Designing an antibody against an AraC-type arabinose-binding/dimerisation domain

How does an antibody grip a surface crowded with charge? This site on a bacterial AraC-type arabinose-binding/dimerisation domain mixes several glutamates with an arginine, an isoleucine and a tryptophan, spread over strands and loops. A binder must make up for the water it strips from the polar groups while fitting around the nonpolar ones.

Target sequence: MPRLIEQPVIVKAAGNKPKQIEEFVGRVNSGDESISIARMVSPGGWVEPAQTPDFREMSVVLKGTLQVETREGICEVKAGQAIVLEPGEWVRYSTPDPDGAEYIAVCTPAFSPETVHRDEES

Starting antibody Fv: VH: EVQLVQSGAEVKKPGSSVKVSCKASGGSIRNQRISWVRQAPGQGLEWMGGILFIRDRANYAQKFQGRVTITADESTSTAYMELSSLRSEDTAVYYCARPIITTEPYLIWGQGTLVTVSS VL: NFMLTQPHSVSESPGKTVTISCTRSSGKILRRRVYWYQQRPGSAPTTVIYRDDKRPSGVPDRFSGSIDSSSNSASLTISGLKTEDEADYYCQSDDSRTDDRVFGGGTKLTVL

Here is the predicted structure of the unmutated complex.
Amino acid sequence: MPRLIEQPVIVKAAGNKPKQIEEFVGRVNSGDESISIARMVSPGGWVEPAQTPDFREMSVVLKGTLQVETREGICEVKAGQAIVLEPGEWVRYSTPDPDGAEYIAVCTPAFSPETVHRDEES
Amino acid sequence: EVQLVQSGAEVKKPGSSVKVSCKASGGSIRNQRISWVRQAPGQGLEWMGGILFIRDRANYAQKFQGRVTITADESTSTAYMELSSLRSEDTAVYYCARPIITTEPYLIWGQGTLVTVSS
Amino acid sequence: NFMLTQPHSVSESPGKTVTISCTRSSGKILRRRVYWYQQRPGSAPTTVIYRDDKRPSGVPDRFSGSIDSSSNSASLTISGLKTEDEADYYCQSDDSRTDDRVFGGGTKLTVL
């Protein structure tokens, strides 16, 4: 039997500026643990702390540009493109363009604060 | 074609400093992280640190913290490594290396720069 | 920090297969984080394996890499060994929390 997710739940974002995270599927809204799906609306100049998640994260950019910093450098993910980050990859996300970005983030297993492993600022 | 060309060999006295350059050509370097690695005669490879070019942000191996400074000049596509308070055990070939592209991050290497520290 | 331990030397005859191990001393060996470099005498290193098991363009398919989580190690395997494979081989990995990179001590491969 299909389940209709009538509305997302708003999840608190990390980073230097307010960012809108709409979780449609995942631990908070639907109780799913195997996958989470969220719509991200990031302002221009947003940067979050680096992270080394236990989950795979796939991002599809709908508008603007998502910058994905890795140990090797920066990948720019533009509208119409996607990126896949495997578990254990160190990554720092940002949306430096003045118009920010809008993207869909999918995590397998579902996102949780316990598995994201964000770096501490020191 | 992507190339890293390093400055020439140097002979230094103990207690002095050396600054080695690494000029990148071909491909985009803007989003690339450049690493510095040294190799003493008959010894293995030793990572010293690196710099994320576009952000001018350097990180250093703990062994070299306080003695090494890694910088970049975006206008000339050149990275620099400066090692201070030189000792005889700093005699080595110094390499720079960078990923060929960020999404397929295998390294290409500069030709190496021999630094000899002798009294 | 951690260390990567390699055998100091290995030798084998042309046409045979050799495997060079790379064991991480502390912390779990990370998937997609192991690199292998070949260095011939007097030359700069060149990459033969990246991200555990991928080959750069131009590297023969007789070079392969693998991870063994149970022994906390990585391996470089060279099949159909040729005299031109005689070189020093280094593994390299990193810490998940920092940009600290660590090289193994290196392995001298002799082809007899």

All structures and binding effects here come from computation, and none from experiment. Numbering runs sequentially along each chain, without an antibody numbering scheme, and binder residues are marked heavy or light. Each round mutates the parent sequence, meaning the best design so far, and is compared with it.

Round 1. What does light R33K do in CDR-L1? Prediction: The modelled interaction gets weaker, so arginine stays. Lysine escapes the nearby like charge of target R71 and rests against target E89. However, target E72 loses its hydrogen bond from light Y35 and ends up near the acidic light D94, which may outweigh that relief.

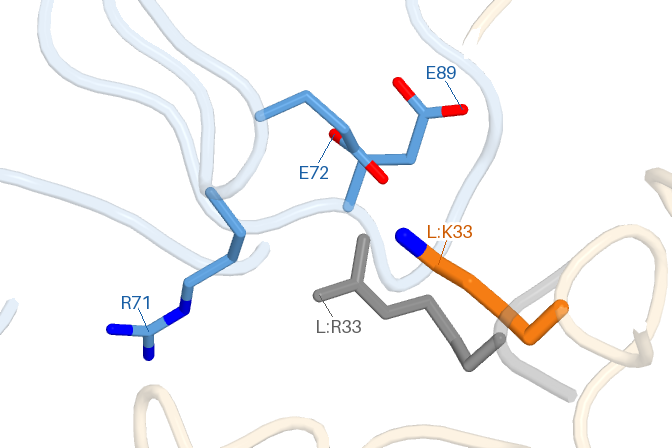
Light R33K beside target R71, E72 and E89, with the old side chain gray, the new one orange and target residues blue. Only one of the repeated predictions is pictured each time, with dashes for its possible hydrogen bonds; the discussion ignores those that don't recur across predictions.

Round 2. How does heavy R33Y/I54F fare in CDR-H1 and CDR-H2? Prediction: Predicted affinity is higher, and both mutations enter the parent sequence. Tyrosine preserves arginine's backbone hydrogen bond and packing with target E72. Phenylalanine still covers target I74 and also reaches target Q67. Elsewhere, heavy R55 approaches target R92 and light D99 leaves target R71. Broader aromatic packing may help, but neither mutation can be credited alone.

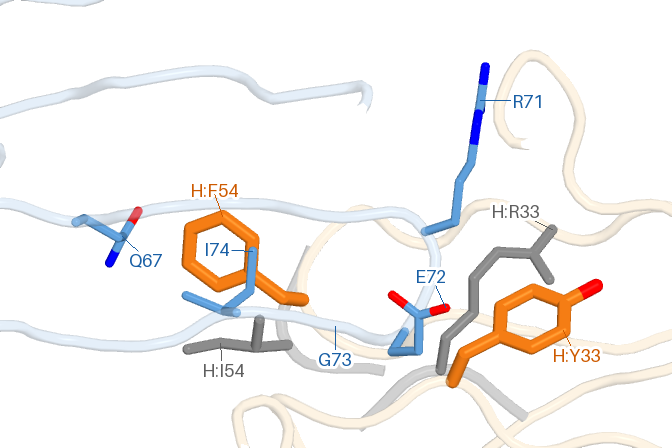
Heavy R33Y/I54F with target Q67, R71, E72, G73 and I74.

Round 3. What follows from light S96Q in CDR-L3? Prediction: The variant is predicted to bind more tightly and is carried forward. The backbone hydrogen bond to target R71 remains, while glutamine adds packing against target E89 and W90 and a hydrogen bond to the W90 backbone. Its longer polar side chain appears to span a gap that serine cannot.

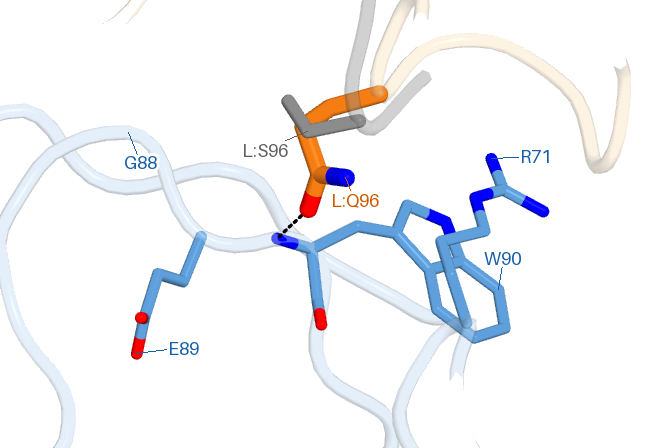
Light S96Q with target R71, G88, E89 and W90.

Round 4. What is the effect of heavy N31M/R57I in CDR-H1 and CDR-H2? Prediction: Predicted affinity is lower, and the pair is dropped. Methionine keeps the contacts with target I74 and adds target E76. Isoleucine gives up arginine's salt bridge to target E69, hydrogen bond to the target T70 backbone and packing against target W90. Those losses plausibly exceed the gain.

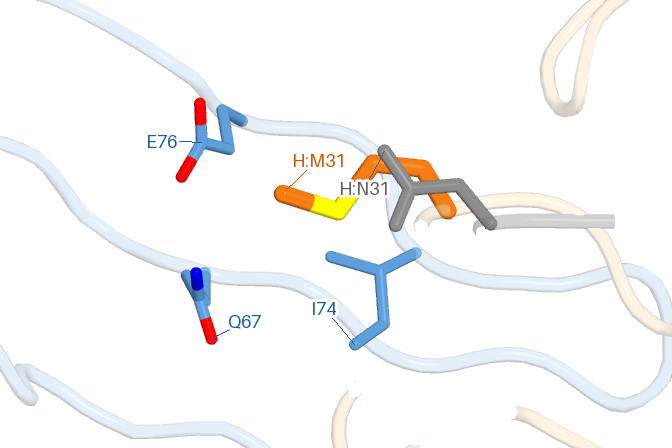
Heavy N31M with target Q67, I74 and E76.

Round 5. What happens with heavy F54H/light R101Q, in CDR-H2 and CDR-L3? Prediction: The pair is predicted to be severely damaging and is set aside. In the parent sequence, heavy F54 lies against target Q67 and I74, and light R101 hydrogen-bonds to the target R71 backbone. The variant cannot be placed reliably on the target, so its contacts are unknown.

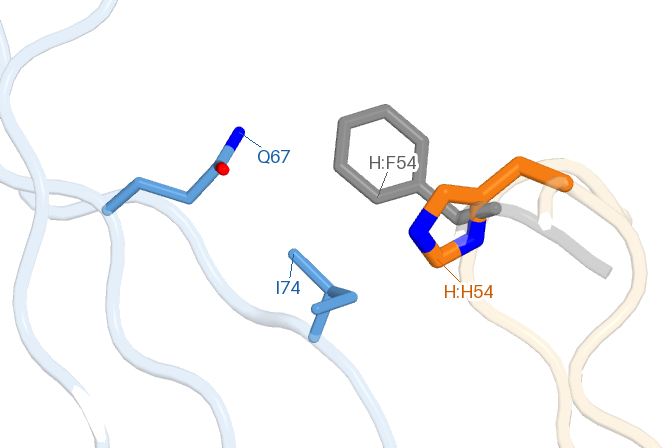
Heavy F54H laid onto the earlier design's pose, with target Q67 and I74.

Round 6. How does light R32N in CDR-L1 affect binding? Prediction: The modelled interaction gets much weaker, and the parent sequence stands. Arginine touches target E86 and forms a salt bridge with target E89, whereas the shorter, neutral asparagine finds no lasting partner. Salt bridges appear elsewhere, but heavy L52 and R55 lose contacts. Reach and positive charge probably both matter beside these glutamates.

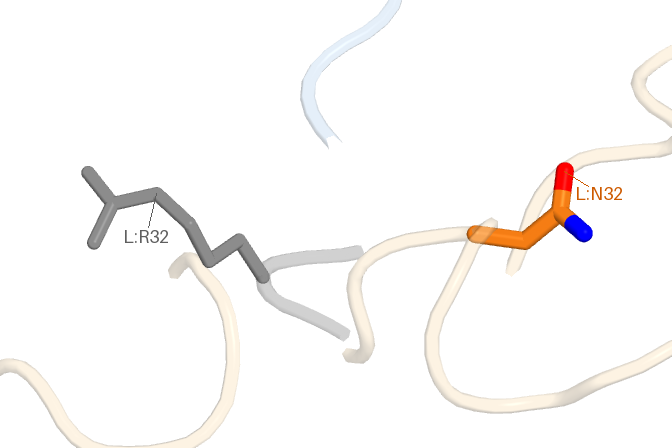
Light R32N, with the old binder laid onto the new pose and no target residue near enough to draw.

Round 7. What comes of heavy N31D/light R33K, in the first CDR of each chain? Prediction: This design is predicted to bind far more weakly and is discarded. Aspartate keeps the backbone hydrogen bond with target I74 but loses the packing. Lysine retains the salt bridge that light R33 now makes with target E72, yet light Q96 lets go of target W90. This round cannot separate the two effects.

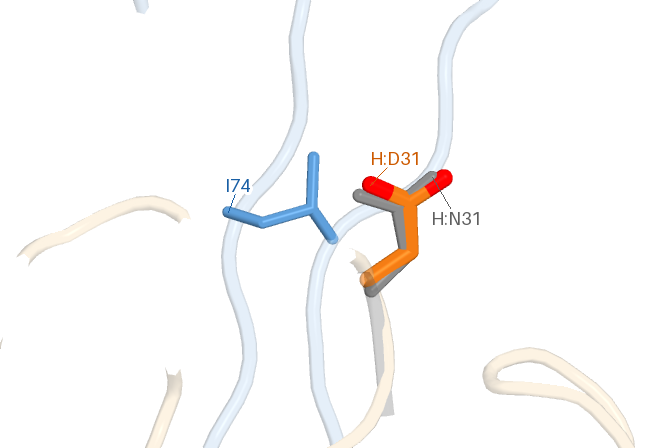
Heavy N31D with target I74.

Round 8. How does CDR-H2 respond to heavy R55Y/R57T? Prediction: The modelled interaction gets weaker, so both arginines remain. Tyrosine maintains the hydrogen bond to target Q67 and packing against target E69, while threonine makes no persistent contact. Neither replaces the salt bridges to E69, suggesting that this glutamate favors a positive partner.

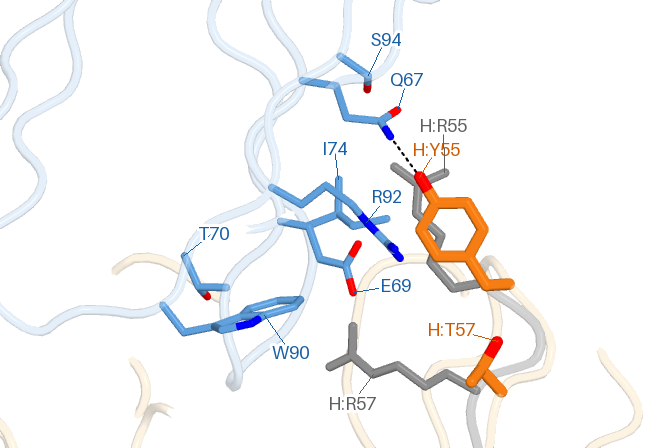
Heavy R55Y/R57T with target Q67, E69, T70, I74, W90, R92 and S94.

Round 9. What does heavy R57F do by itself? Prediction: It is predicted to be damaging and is not kept. The ring takes over none of arginine's contacts with target E69, T70 or W90, and heavy R55 loses its hydrogen bond to target Q67. Bulk seems a poor substitute for a flexible, charged hydrogen-bond donor in this parent sequence.

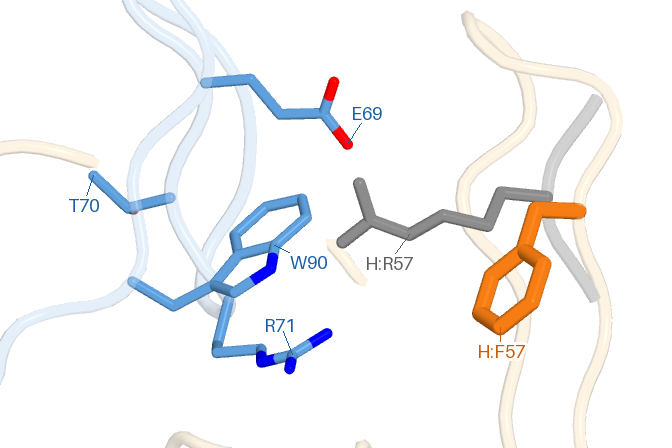
Heavy R57F with target E69, T70, R71 and W90.

Round 10. What about light R33K alone in the current parent sequence? Prediction: Predicted affinity is much lower, and arginine is retained. As in round 7, the salt bridge to target E72 survives while light Q96 loses its packing and hydrogen bond with target W90. Lysine alone thus suffices for that loss, so arginine's shape may help organize the neighboring contacts.

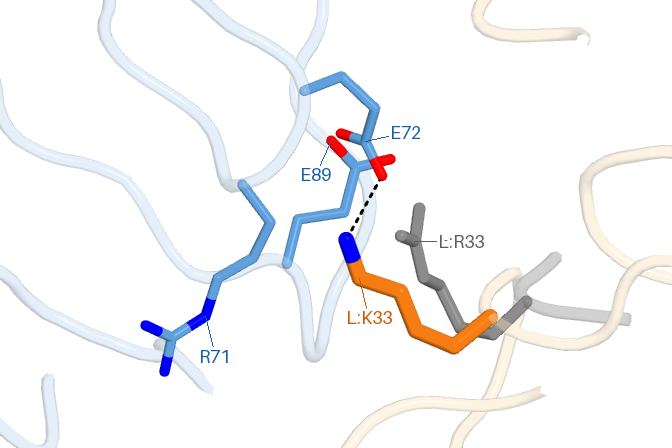
Light R33K with target R71, E72 and E89.

Round 11. How does light Q96L fare in CDR-L3? Prediction: The variant is predicted to bind more weakly, so glutamine stays. Leucine holds the backbone hydrogen bond to target R71 but loses target E89 and W90. Its side chain cannot hydrogen-bond, which supports the idea that glutamine's amide anchors the packing here.

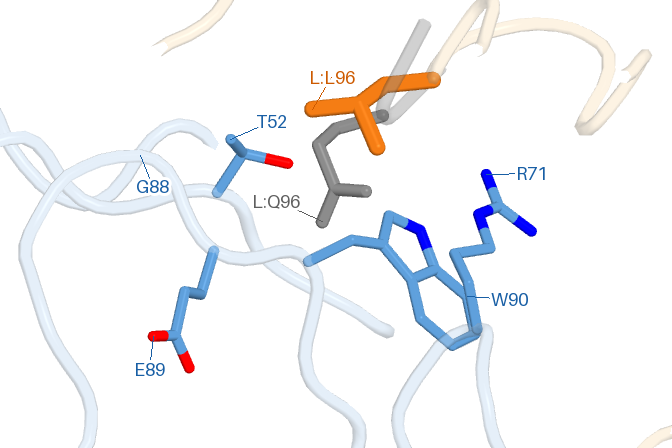
Light Q96L with target T52, R71, G88, E89 and W90.

Round 12. What follows from light T98W/R101H in the same loop? Prediction: Predicted affinity is far lower, and neither mutation is adopted. Both original residues make backbone-mediated hydrogen bonds with target R71. The rings might disturb that arrangement, but the variant yields no dependable bound structure to show it.

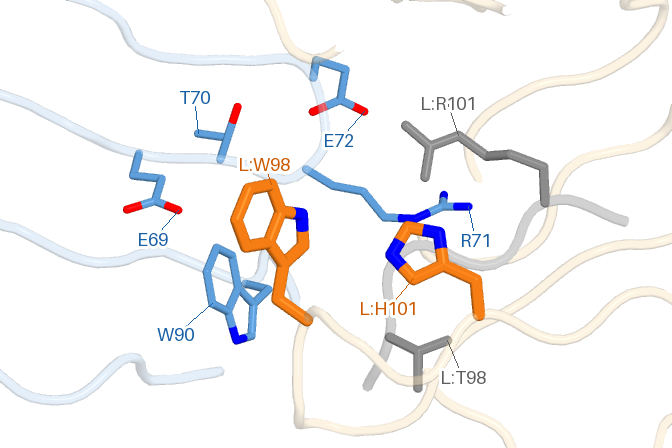
Light T98W/R101H with target E69, T70, R71, E72 and W90.

Round 13. What happens with heavy F54V/L107T in CDR-H2 and CDR-H3? Prediction: The pair is predicted to be advantageous and joins the parent sequence. Valine only grazes target I74, where phenylalanine covers both it and target Q67, and heavy position 107 has no stable contact before or after. Heavy I101 gains packing against target E72 and G73, and light R33 gains a salt bridge to target E89, although heavy Y33 and R55 lose hydrogen bonds. The benefit looks indirect and cannot be assigned to either mutation.

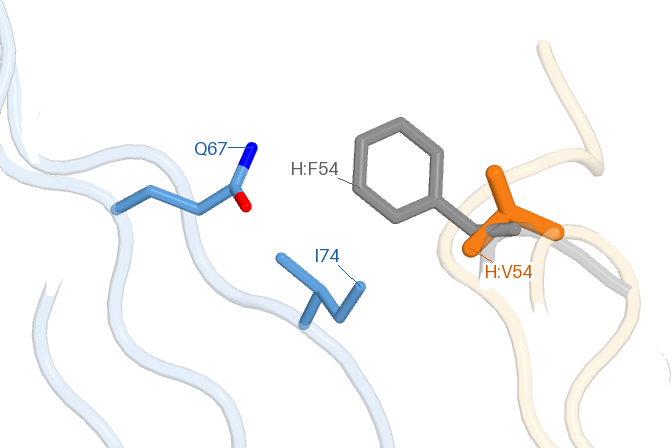
Heavy F54V with target Q67 and I74.

Round 14. What does heavy R57K/light R51L do in the second CDR of each chain? Prediction: It is predicted to be tolerated, with little change, and the parent sequence stands. Heavy R57 no longer engages the target consistently, nor does lysine. Leucine gives up a salt bridge and merely brushes target E86, while light R33 loses its bridge to target E72. The contacts do not explain why this costs so little.

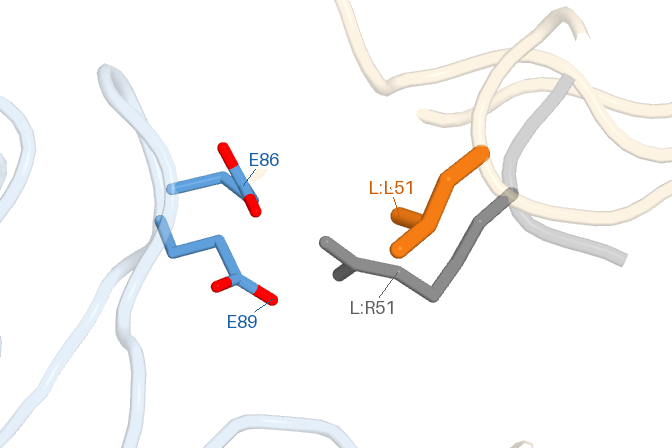
Light R51L with target E86 and E89.

Round 15. What is the effect of heavy L52I/light D99Q in CDR-H2 and CDR-L3? Prediction: The modelled interaction gets much weaker, and both are dropped. Isoleucine adds target G73 to leucine's contacts with target E69 and I74, and glutamine adds target W90 while keeping target R71. But the antibody shifts, separating heavy I101 from target G73 and breaking the bridge from light R33 to target E72. The local gains may come at the expense of overall fit.

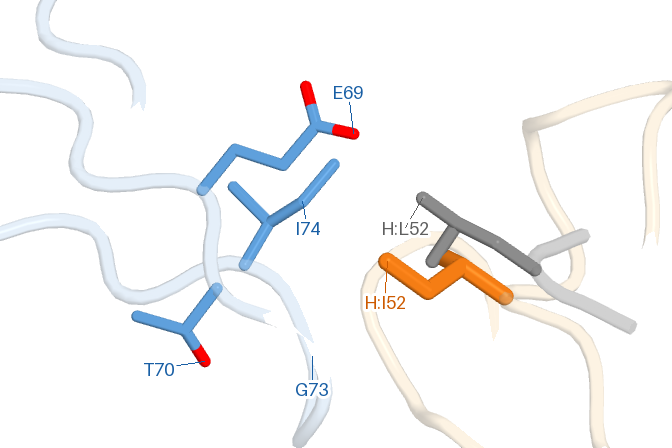
Heavy L52I with target E69, T70, G73 and I74.

Round 16. How does heavy P99F/light Q96N fare in the third CDR of each chain? Prediction: The design is predicted to bind much more weakly and is rejected. Phenylalanine, like proline, lies against target E72. Asparagine keeps the backbone hydrogen bond to target R71 but loses target G88, E89 and W90, and light R33 loses its bridge to E89. The shorter amide probably lacks reach, though replacing proline could also alter the heavy loop.

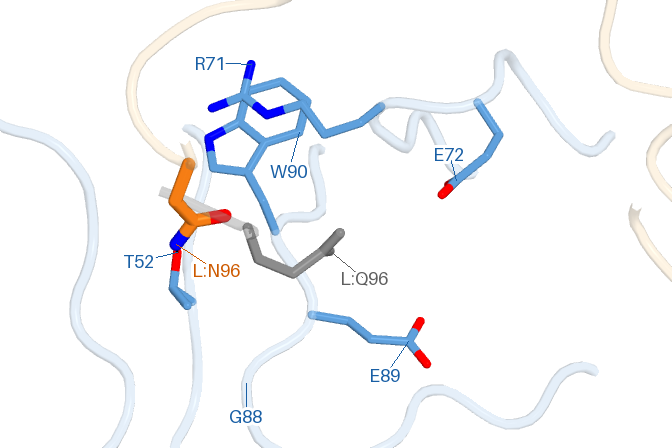
Light Q96N with target T52, R71, E72, G88, E89 and W90.

Round 17. What comes of light D94N/R101W in CDR-L3? Prediction: The pair is predicted to be highly damaging, leaving the parent sequence unchanged. Asparagine removes a negative charge near target E72, while tryptophan replaces the arginine bonded to the target R71 backbone. No trustworthy binding arrangement emerges, as in the other rounds that replace light R101. That implicates the arginine, although it is never changed alone.

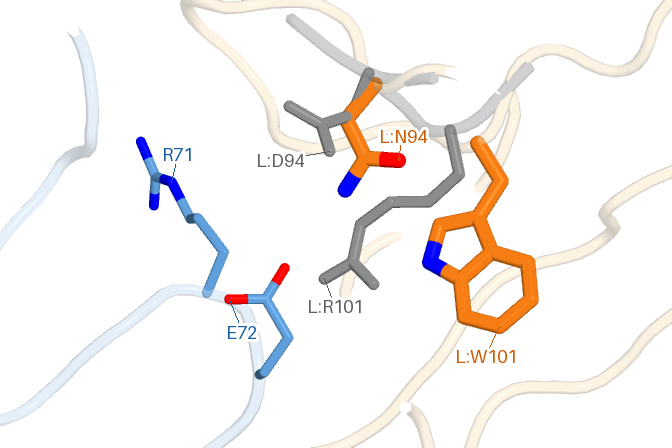
Light D94N/R101W laid onto the earlier design's pose, with target R71 and E72.

The best design comes from round 13. It carries heavy R33Y/I54V/L107T and light S96Q, and its predicted affinity is far higher than that of the start, with a confidently modelled interface.

Final sequence: VH: EVQLVQSGAEVKKPGSSVKVSCKASGGSIRNQYISWVRQAPGQGLEWMGGILFVRDRANYAQKFQGRVTITADESTSTAYMELSSLRSEDTAVYYCARPIITTEPYTIWGQGTLVTVSS VL: NFMLTQPHSVSESPGKTVTISCTRSSGKILRRRVYWYQQRPGSAPTTVIYRDDKRPSGVPDRFSGSIDSSSNSASLTISGLKTEDEADYYCQSDDQRTDDRVFGGGTKLTVL

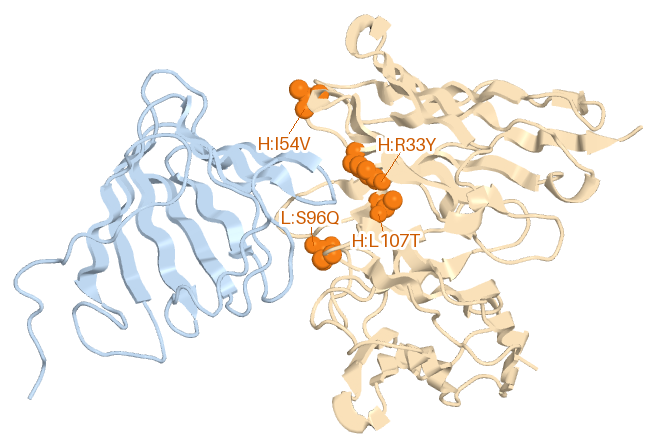
The whole final complex, with the target pale blue, the binder pale orange and side chains that differ from the start as orange spheres.

What does this target want from a binder? The predictions favor arginines facing its glutamates: heavy R55 at target E69, light R33 at target E72 and E89, and light R32 beside target E86. They favor glutamine at light 96, long and polar enough to reach the target W90 backbone, and probably arginine at light 101 for the target R71 backbone. Heavy N31, Y33, L52, P99 and I101 supply packing along target E72 to C75, with heavy N31 also hydrogen-bonding backbone to backbone. Heavy 54 need not be large, at least alongside heavy T107.

The predictions argue against lysine at light 33, asparagine at light 32, short or nonpolar side chains at light 96, and uncharged replacements for heavy R57 while it engages target E69. They also caution against adding local contacts that shift the rest of the interface.